The target is a flagellar brake protein from Bacillota.

Target sequence: MTTLAPNQKVEIEKVVSERRQLYPSYIVDVGEETVTLAAPLTHGRFVFFAPGETLRLYAGTTVFGCAVVGREFVPHPLLIVTRPEVLGKMQRRSFIRLEVSLPVTVRVLDVKEGVPPQVREEVKTVTVDLSAGGVLLAFPHELARDTWVELDLFLAAEKLTLRGRVRRVARAAGRGGPARLGVEFVEPHPRQQDKIVKFIFERQRELRQKGLL

Starting binder sequence: NVLLKFLKIELRLLKKILKEAPPEDREILELLIKVQTLQIAALENGNWKEYRRVRREFRRKSRHSRKRYRRLWKRYYFRRPEYFSEEDKEFFSE

Predicted starting complex, target first:
């Protein structure tokens, strides 16, 4: 379902100085020709939108395109856009990363053609950041790039089991010290991606309400 | 309900502001409190039609004072306790 509804959480994409910025918001109302959004804030300031400016809205993994009709501040701060049209599904490269420390169990896999994957090593650790497309892990040692892993990621009370590949390896200190591993999720189920995106959006909204973003 | 939660927070803020507000802001603040009280009641009952009616009516009645309401929100919006600067004022004036 790609229908937009009141009270639905969204992210508003704006390009600022050739950089893409994503701002959490929600739908206040859906009209026949327009959609009304909560006016997004950054660090206590209302984000500027020019009438006619094109922008993208992200609702779960669905990407919409629309144009700014205007801003209003009566009775409360609002952003009015043209009725959004579906552009497609969220691209992995555009995923927002949230700096967060979540419990994760990492199973390092030996993958050989024609043989079921074997667990070489299991490590319980934490994330450094998370996105719908991947995770940055704290890890006791380096792994080779392209190493297959299986992850049990705990999002509050829910466990997600994901397959991934090590794409980046960074050492935090000298030889033999802890490492940070960038893991890209491989063909995650769309439902799993939606749960990760929902978690990130809710956490960012919570942090913004508390003034921590 | 995300909208309902935010409106309740904003109503609490407006009531606190009203107790300390200068006389020139009191009428506007009282009007906002009244409107948001009606909108919260509507949403608590799932009555989105009433929410929209109240919004439309207030927008129509306030058309000659919209700049005043814009300044009010910029001045008193405290969810992010960062103070607006000259840059903020210019940013929201365009």
């Amino acid at each position: 379902m790609t229908t937009l509804a009141p009270n639905q959480k969204v992210e508003i994409e704006k390009v600022v100085s050739e950089r893409r910025q994503l701002y959490p918001s929600y739908i206040v109302d859906v009209g026949e020709e327009t959609v009304t959004l909560a006016a997004p804030l950054t660090h206590g300031r209302f984000v500027f939108f020019a009438p006619g400016e094109t922008l993208r809205l992200y609702a779960g993994t669905t990407v919409f395109g629309c144009a700014v009709v205007g801003r209003e501040f009566v009775p409360h701060p609002l952003l009015i856009v043209t009725r959004p049209e579906v552009l497609g599904k969220m691209q992995r490269r555009s995923f927002i990363r949230l700096e967060v420390s979540l419990p994760v169990t990492v199973r390092v896999l030996d993958v050989k053609e024609g043989v079921p994957p074997q667990v070489r090593e299991e490590v319980k650790t934490v994330t450094v950041d998370l996105s719908a497309g991947g995770v940055l892990l704290a890890f006791p040692h380096e792994l080779a790039r392209d190493t297959w892993v299986e992850l049990d990621l705990f999002l509050a009370a829910e466990k997600l089991t994901l397959r991934g590949r090590v794409r980046r390896v960074a050492r935090a200190a000298g030889r033999g010290g802890p490492a940070r591993l960038g893991v890209e999720f491989v063909e995650p189920h769309p439902r799993q991606q939606d749960k990760i995106v929902k978690f990130i959006f809710e956490r960012q909204r919570e942090l913004r309400q508390k003034g921590l973003l | 309900n995300v909208l309902l939660k935010f409106l309740k927070i904003e109503l609490r803020l407006l009531k606190k502001i009203l107790k300390e507000a200068p006389p020139e802001d009191r009428e506007i603040l009282e009007l906002l409190i009244k409107v948001q009280t009606l909108q919260i009641a509507a949403l608590e009952n799932g009555n989105w039609k009433e929410y929209r009616r109240v919004r439309r009516e207030f927008r129509r009645k306030s058309r000659h004072s919209r700049k005043r309401y814009r300044r009010l929100w910029k001045r008193y919006y405290f969810r992010r306790p960062e103070y607006f600067s000259e840059e903020d004022k210019e940013f929201f004036s365009e």

Every structure and binding outcome here is a computer prediction, not a measurement.

## Mutant 1

With R52F+Y69Q, is the binder predicted to attach better than the starting design, our first baseline?

Result: No, far less well. In the baseline, binder R52 forms a salt bridge with target D29, and binder Y69 rests against target V74. The mutant has no reliable pose. Losing either the charge pair or the aromatic ring could be responsible.

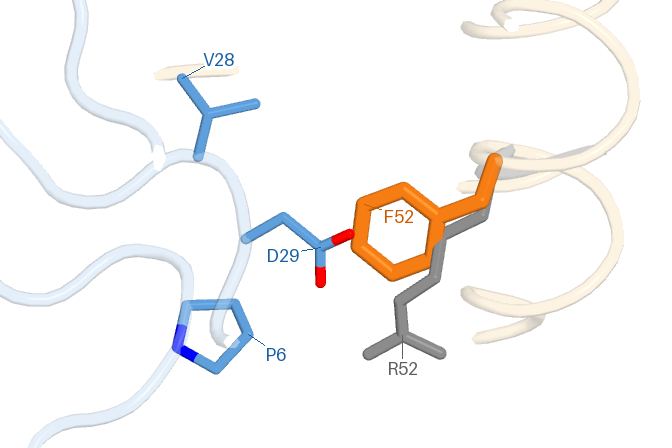
R52F near target P6, V28 and D29, with the old side chain gray, the new one orange and target residues blue. The close-ups each come from a single predicted structure, whose polar contacts are dashed; only those that persist from model to model count as bonds in the text.

## Mutant 2

Is the target expected to be held more firmly after L3R+E82G?

Result: No, far less firmly. Binder L3 lies against target Y26 and V28, while binder E82 has no stable contact. No dependable pose emerges. A long, charged arginine may fit poorly at position 3, though the glycine could also matter.

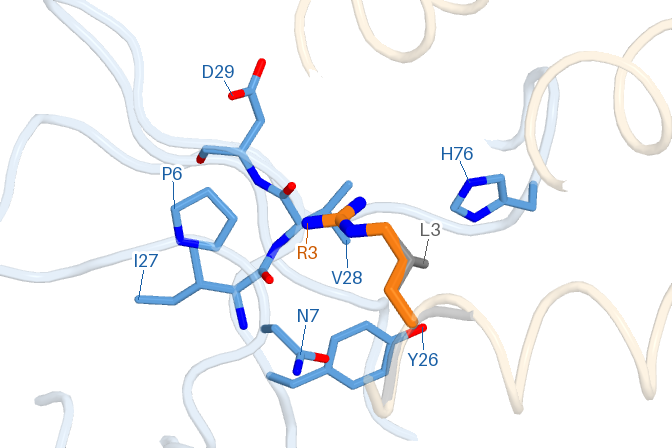
L3R beside target N7, Y26, I27 and V28.

## Mutant 3

In the model, does V2A+V35L+F91W tighten or loosen the complex?

Result: It loosens the complex greatly, leaving the binder's placement uncertain. In the baseline, binder V2 touches target N7 and Y26, binder V35 touches target P75, and binder F91 has no consistent partner. This mutant cannot separate the three effects.

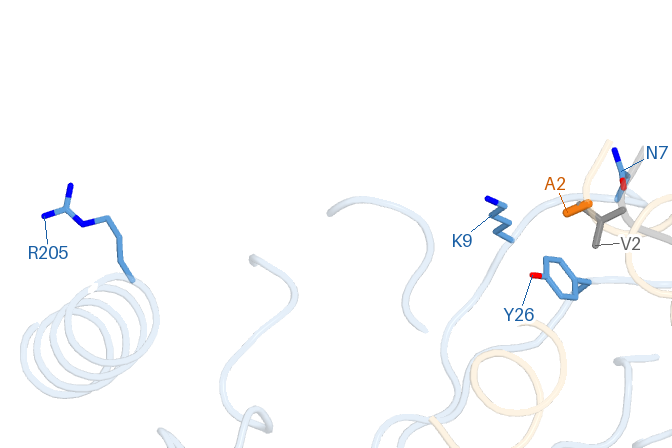
V2A near target N7, K9 and Y26.

## Mutant 4

Does F58H+E87D improve predicted attachment?

Result: No, it is far worse, with no credible pose. Binder F58 covers target V74 and P75, while binder E87 makes no lasting contact. Putting polar histidine on that hydrophobic patch is the likelier cause.

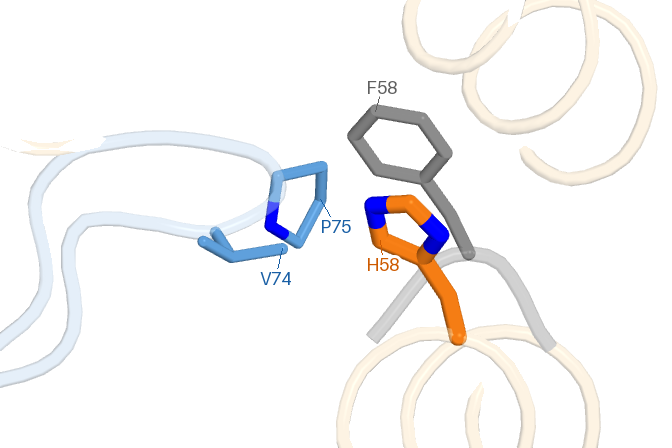
F58H next to target V74 and P75.

## Mutant 5

Does V35L alone give a firmer modelled hold than the baseline?

Result: No, a far weaker one. Binder V35 sits against target P75, and with leucine the model finds no trustworthy pose. The space probably cannot take a longer side chain. This mutation could by itself account for mutant 3.

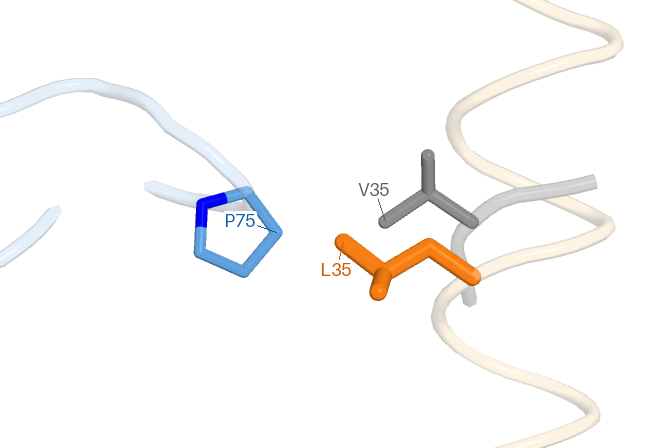
V35L beside target P75.

## Mutant 6

Does E94R tighten or loosen the computed complex?

Result: Neither; it is about the same, so the baseline stays. Binder E94, at the chain's end, has no regular partner here. Arginine reaches target R205 but also nears the like charge of target K9, so any gain may be offset.

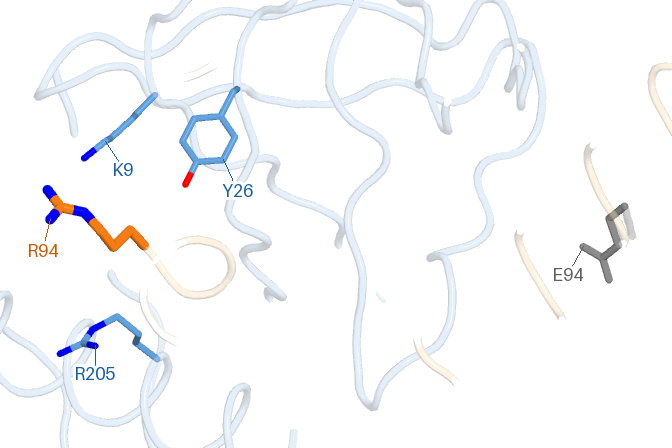
E94R with target K9, Y26 and R205.

## Mutant 7

After Y77M, is the binder predicted to attach better?

Result: No, less well. Binder Y77, in a loop, leans on target L41 and F46, and the mutant cannot be placed with confidence. Methionine is hydrophobic but flexible, which suggests that this patch prefers a flat ring.

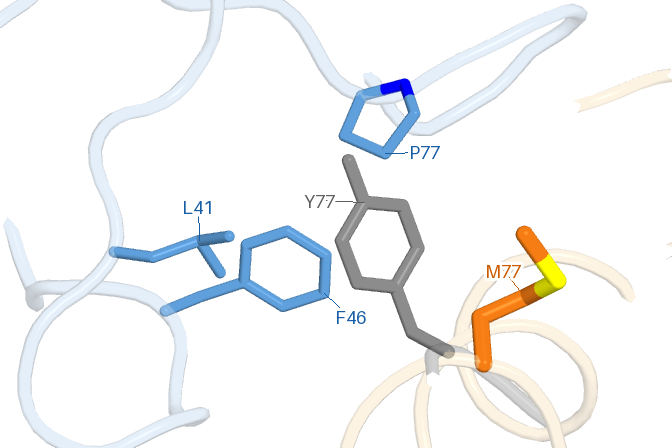
Y77M near target L41, F46 and P77.

## Mutant 8

Is the target expected to be bound more firmly with F58H+R59K?

Result: No, far less firmly, and the pose is unresolved. Besides changing the ring over target V74 and P75, this alters binder R59, which forms a salt bridge with target E72. Lysine keeps the charge but has less reach. Mutant 4 shares F58H, making it the common suspect, although it is never tested alone.

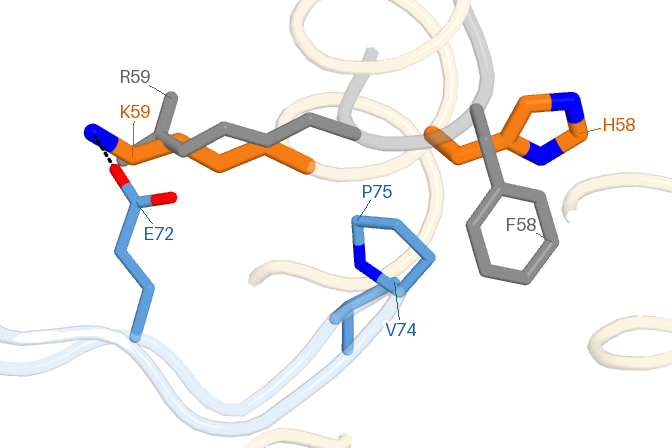
F58H and R59K beside target E72, V74 and P75.

## Mutant 9

In the model, does L3N+Y51W tighten or loosen the complex?

Result: It tightens the complex and becomes the baseline. Binder N3 keeps leucine's backbone hydrogen bond to target N7 and adds hydrogen bonds to N7 and the backbone of target I27. A short amide seems well suited to these exposed polar groups.

Binder W51 gives up tyrosine's hydrogen bond to target H76, but its larger ring spans target V28 and D29. Elsewhere, binder R55 leaves target T36, and binder R70 no longer crowds the like charge of target R71. Either mutation could supply the gain.

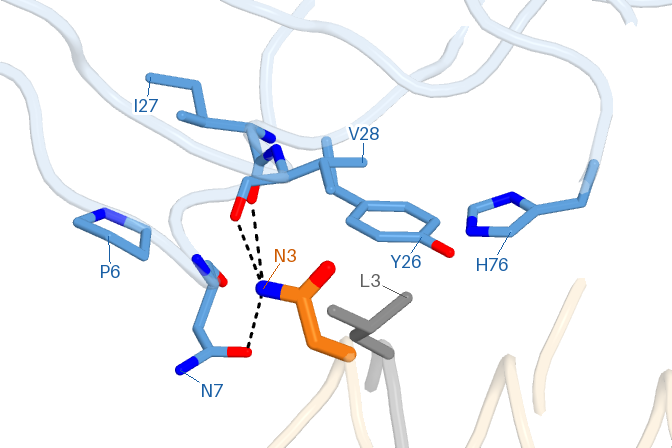
L3N among target N7, Y26, I27 and V28.

## Mutant 10

Is attachment predicted to improve with K89I+F92L?

Result: Yes, it improves, and both mutations are carried forward. Binder K89 only grazes target L213, whereas I89 settles against target Q209. Binder F92 has no steady partner, whereas L92 meets target L212. Branched hydrophobic side chains may suit this leucine-rich end of the target.

Binder V2, P81 and E90 also gain contacts with target K9, L213 and R205 respectively, the last a salt bridge.

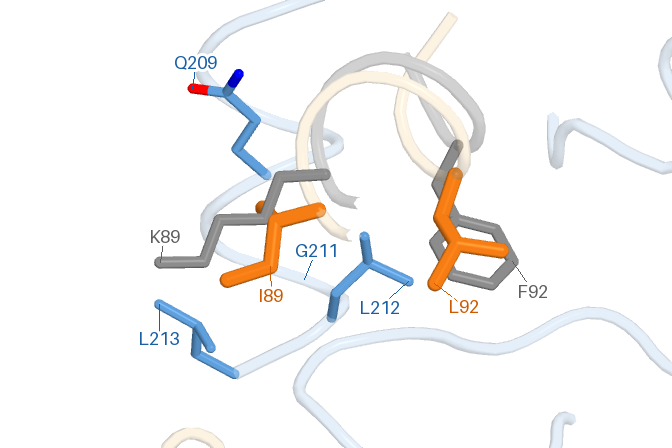
K89I and F92L near target Q209, L212 and L213.

## Mutant 11

Does W48S+F78T+E94D give a firmer computed hold?

Result: No, a far weaker one, without a convincing pose. In the current baseline, binder W48 rests on target P6, binder F78 contacts target L41, G44, F46 and L212, and binder E94 now pairs with target K9. Replacing large rings with small polar groups probably costs packing, and the shorter acid may not reach K9.

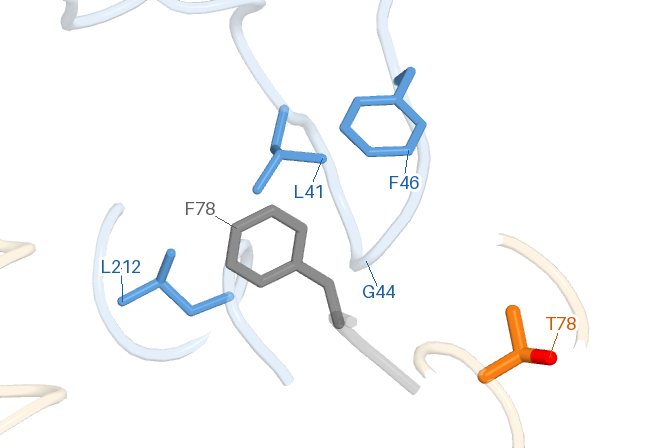
F78T with target L41, G44, F46 and L212.

## Mutant 12

Does F6H tighten or loosen the modelled complex?

Result: It tightens the complex and becomes the baseline. Binder F6 simply lies against target Y26. Histidine keeps that contact and adds a hydrogen bond to Y26, the likely source of the gain.

Binder W48 also picks up target V28, while binder N3 loses a hydrogen bond to the V28 backbone and binder E90 loses its salt bridge with target R205.

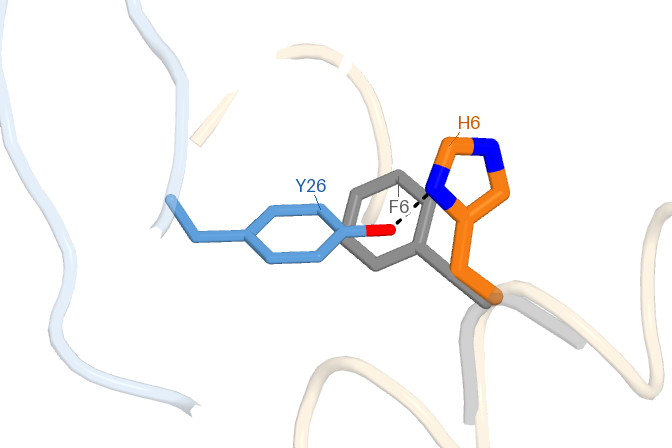
F6H beside target Y26.

## Mutant 13

With V35A+R59K+F78L, is the binder expected to attach better?

Result: No, far less well, and no pose is reliable. Each mutation shrinks a side chain at the interface: binder V35 on target P75, binder R59 paired with target E72, and binder F78 on target L41 and L212. Keeping hydrophobicity or charge may not be enough, though the blame cannot be divided.

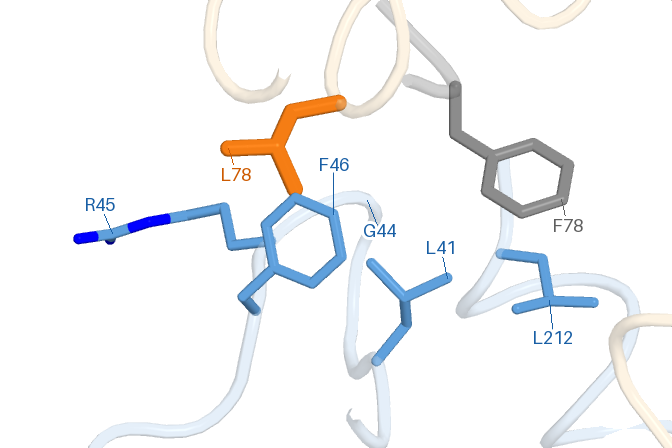
F78L near target L41, F46 and L212.

## Mutant 14

Is the target predicted to be held more firmly after H6S+I89Q?

Result: No, far less firmly. Binder H6 loses its packing and hydrogen bond with target Y26, and binder I89 loses target Q209 and L213. The pose shifts, leaving S6 and Q89 merely brushing target S94 and L87 respectively. Binder V2 and N3 also lose hydrogen bonds to target N7. Either mutation may have removed an anchor.

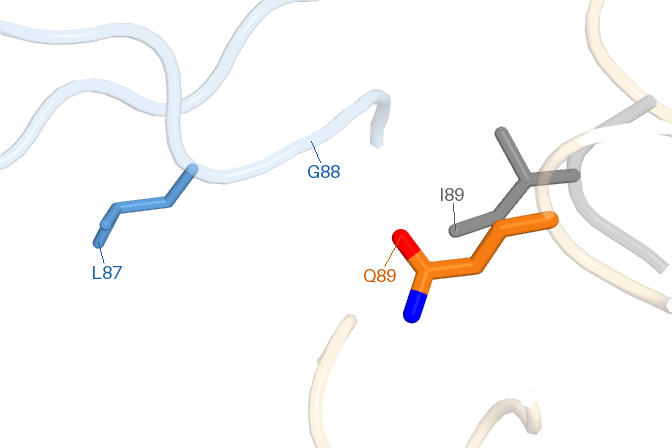
I89Q near target L87 and G88.

## Mutant 15

In the model, does V2L+Q36T+S62T tighten or loosen the complex?

Result: It tightens the complex, and all three are kept. Binder L2 retains valine's backbone hydrogen bond to target N7 and its contacts with target K9 and Y26, and now packs against N7 too. Binder Q36 only skims target P75 and H76, whereas the shorter T36 hydrogen-bonds to H76. Binder T62, like serine, hardly reaches target V74.

Elsewhere, binder E10 meets target H76 and binder R59 hydrogen-bonds to the target V74 backbone, while binder N1 loses its bond to target N7. The contacts point to V2L and Q36T, but neither is isolated.

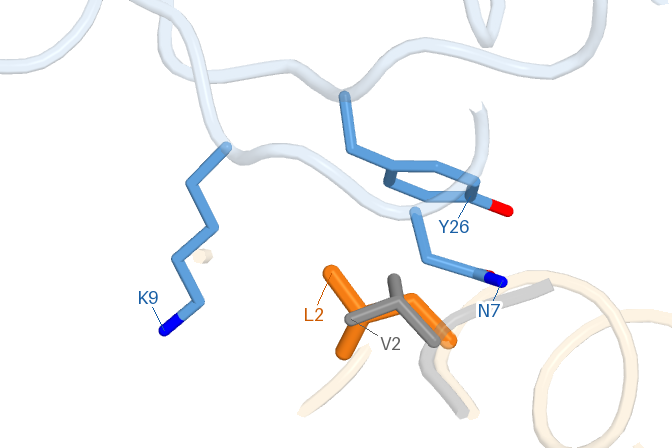
V2L with target N7, K9 and Y26.

## What this target wants

Mutant 15 is the best design overall, with a confidently modelled interface and far better predicted binding than the start. It carries V2L+L3N+F6H+Q36T+Y51W+S62T+K89I+F92L.

Final binder sequence: NLNLKHLKIELRLLKKILKEAPPEDREILELLIKVTTLQIAALENGNWKEWRRVRREFRRKTRHSRKRYRRLWKRYYFRRPEYFSEEDIEFLSE

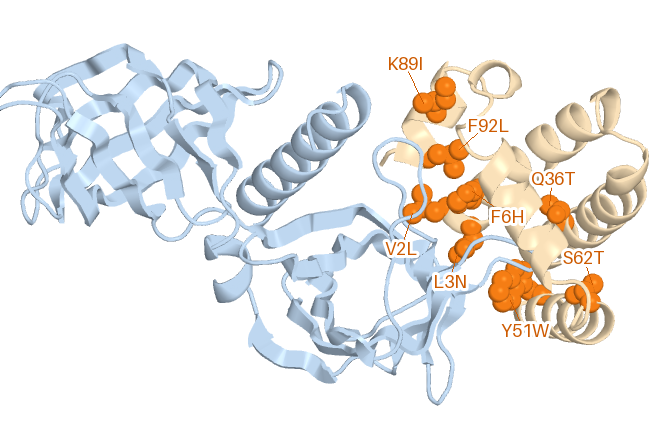
The final complex, with the target pale blue, the binder pale orange and side chains that differ from the start as orange spheres.

Around target N7, Y26 and I27, the predictions favor packing combined with hydrogen bonds: leucine at binder position 2, a short amide at 3 and histidine at 6. Only the histidine's benefit is shown in isolation.

Along target F73 to P77, they favor close-fitting hydrophobic groups, namely binder V35, F58, Y69 and W73, with binder T36 and Q39 hydrogen-bonding to target H76. Large rings also belong at binder 48 and 51, over target P6 and V28, and at binder 77 and 78, by target L41. Binder R52 pairs with target D29, and binder R55 and R59 with target E72. Hydrophobic residues at binder 89 and 92 accompany a predicted gain, although their contacts do not persist in the final model.

The clearest things to avoid are leucine at binder 35 and methionine at 77. Evidence from combined mutations also argues against arginine at 3, histidine at 58, lysine at 59, and trading the interface's rings for smaller side chains.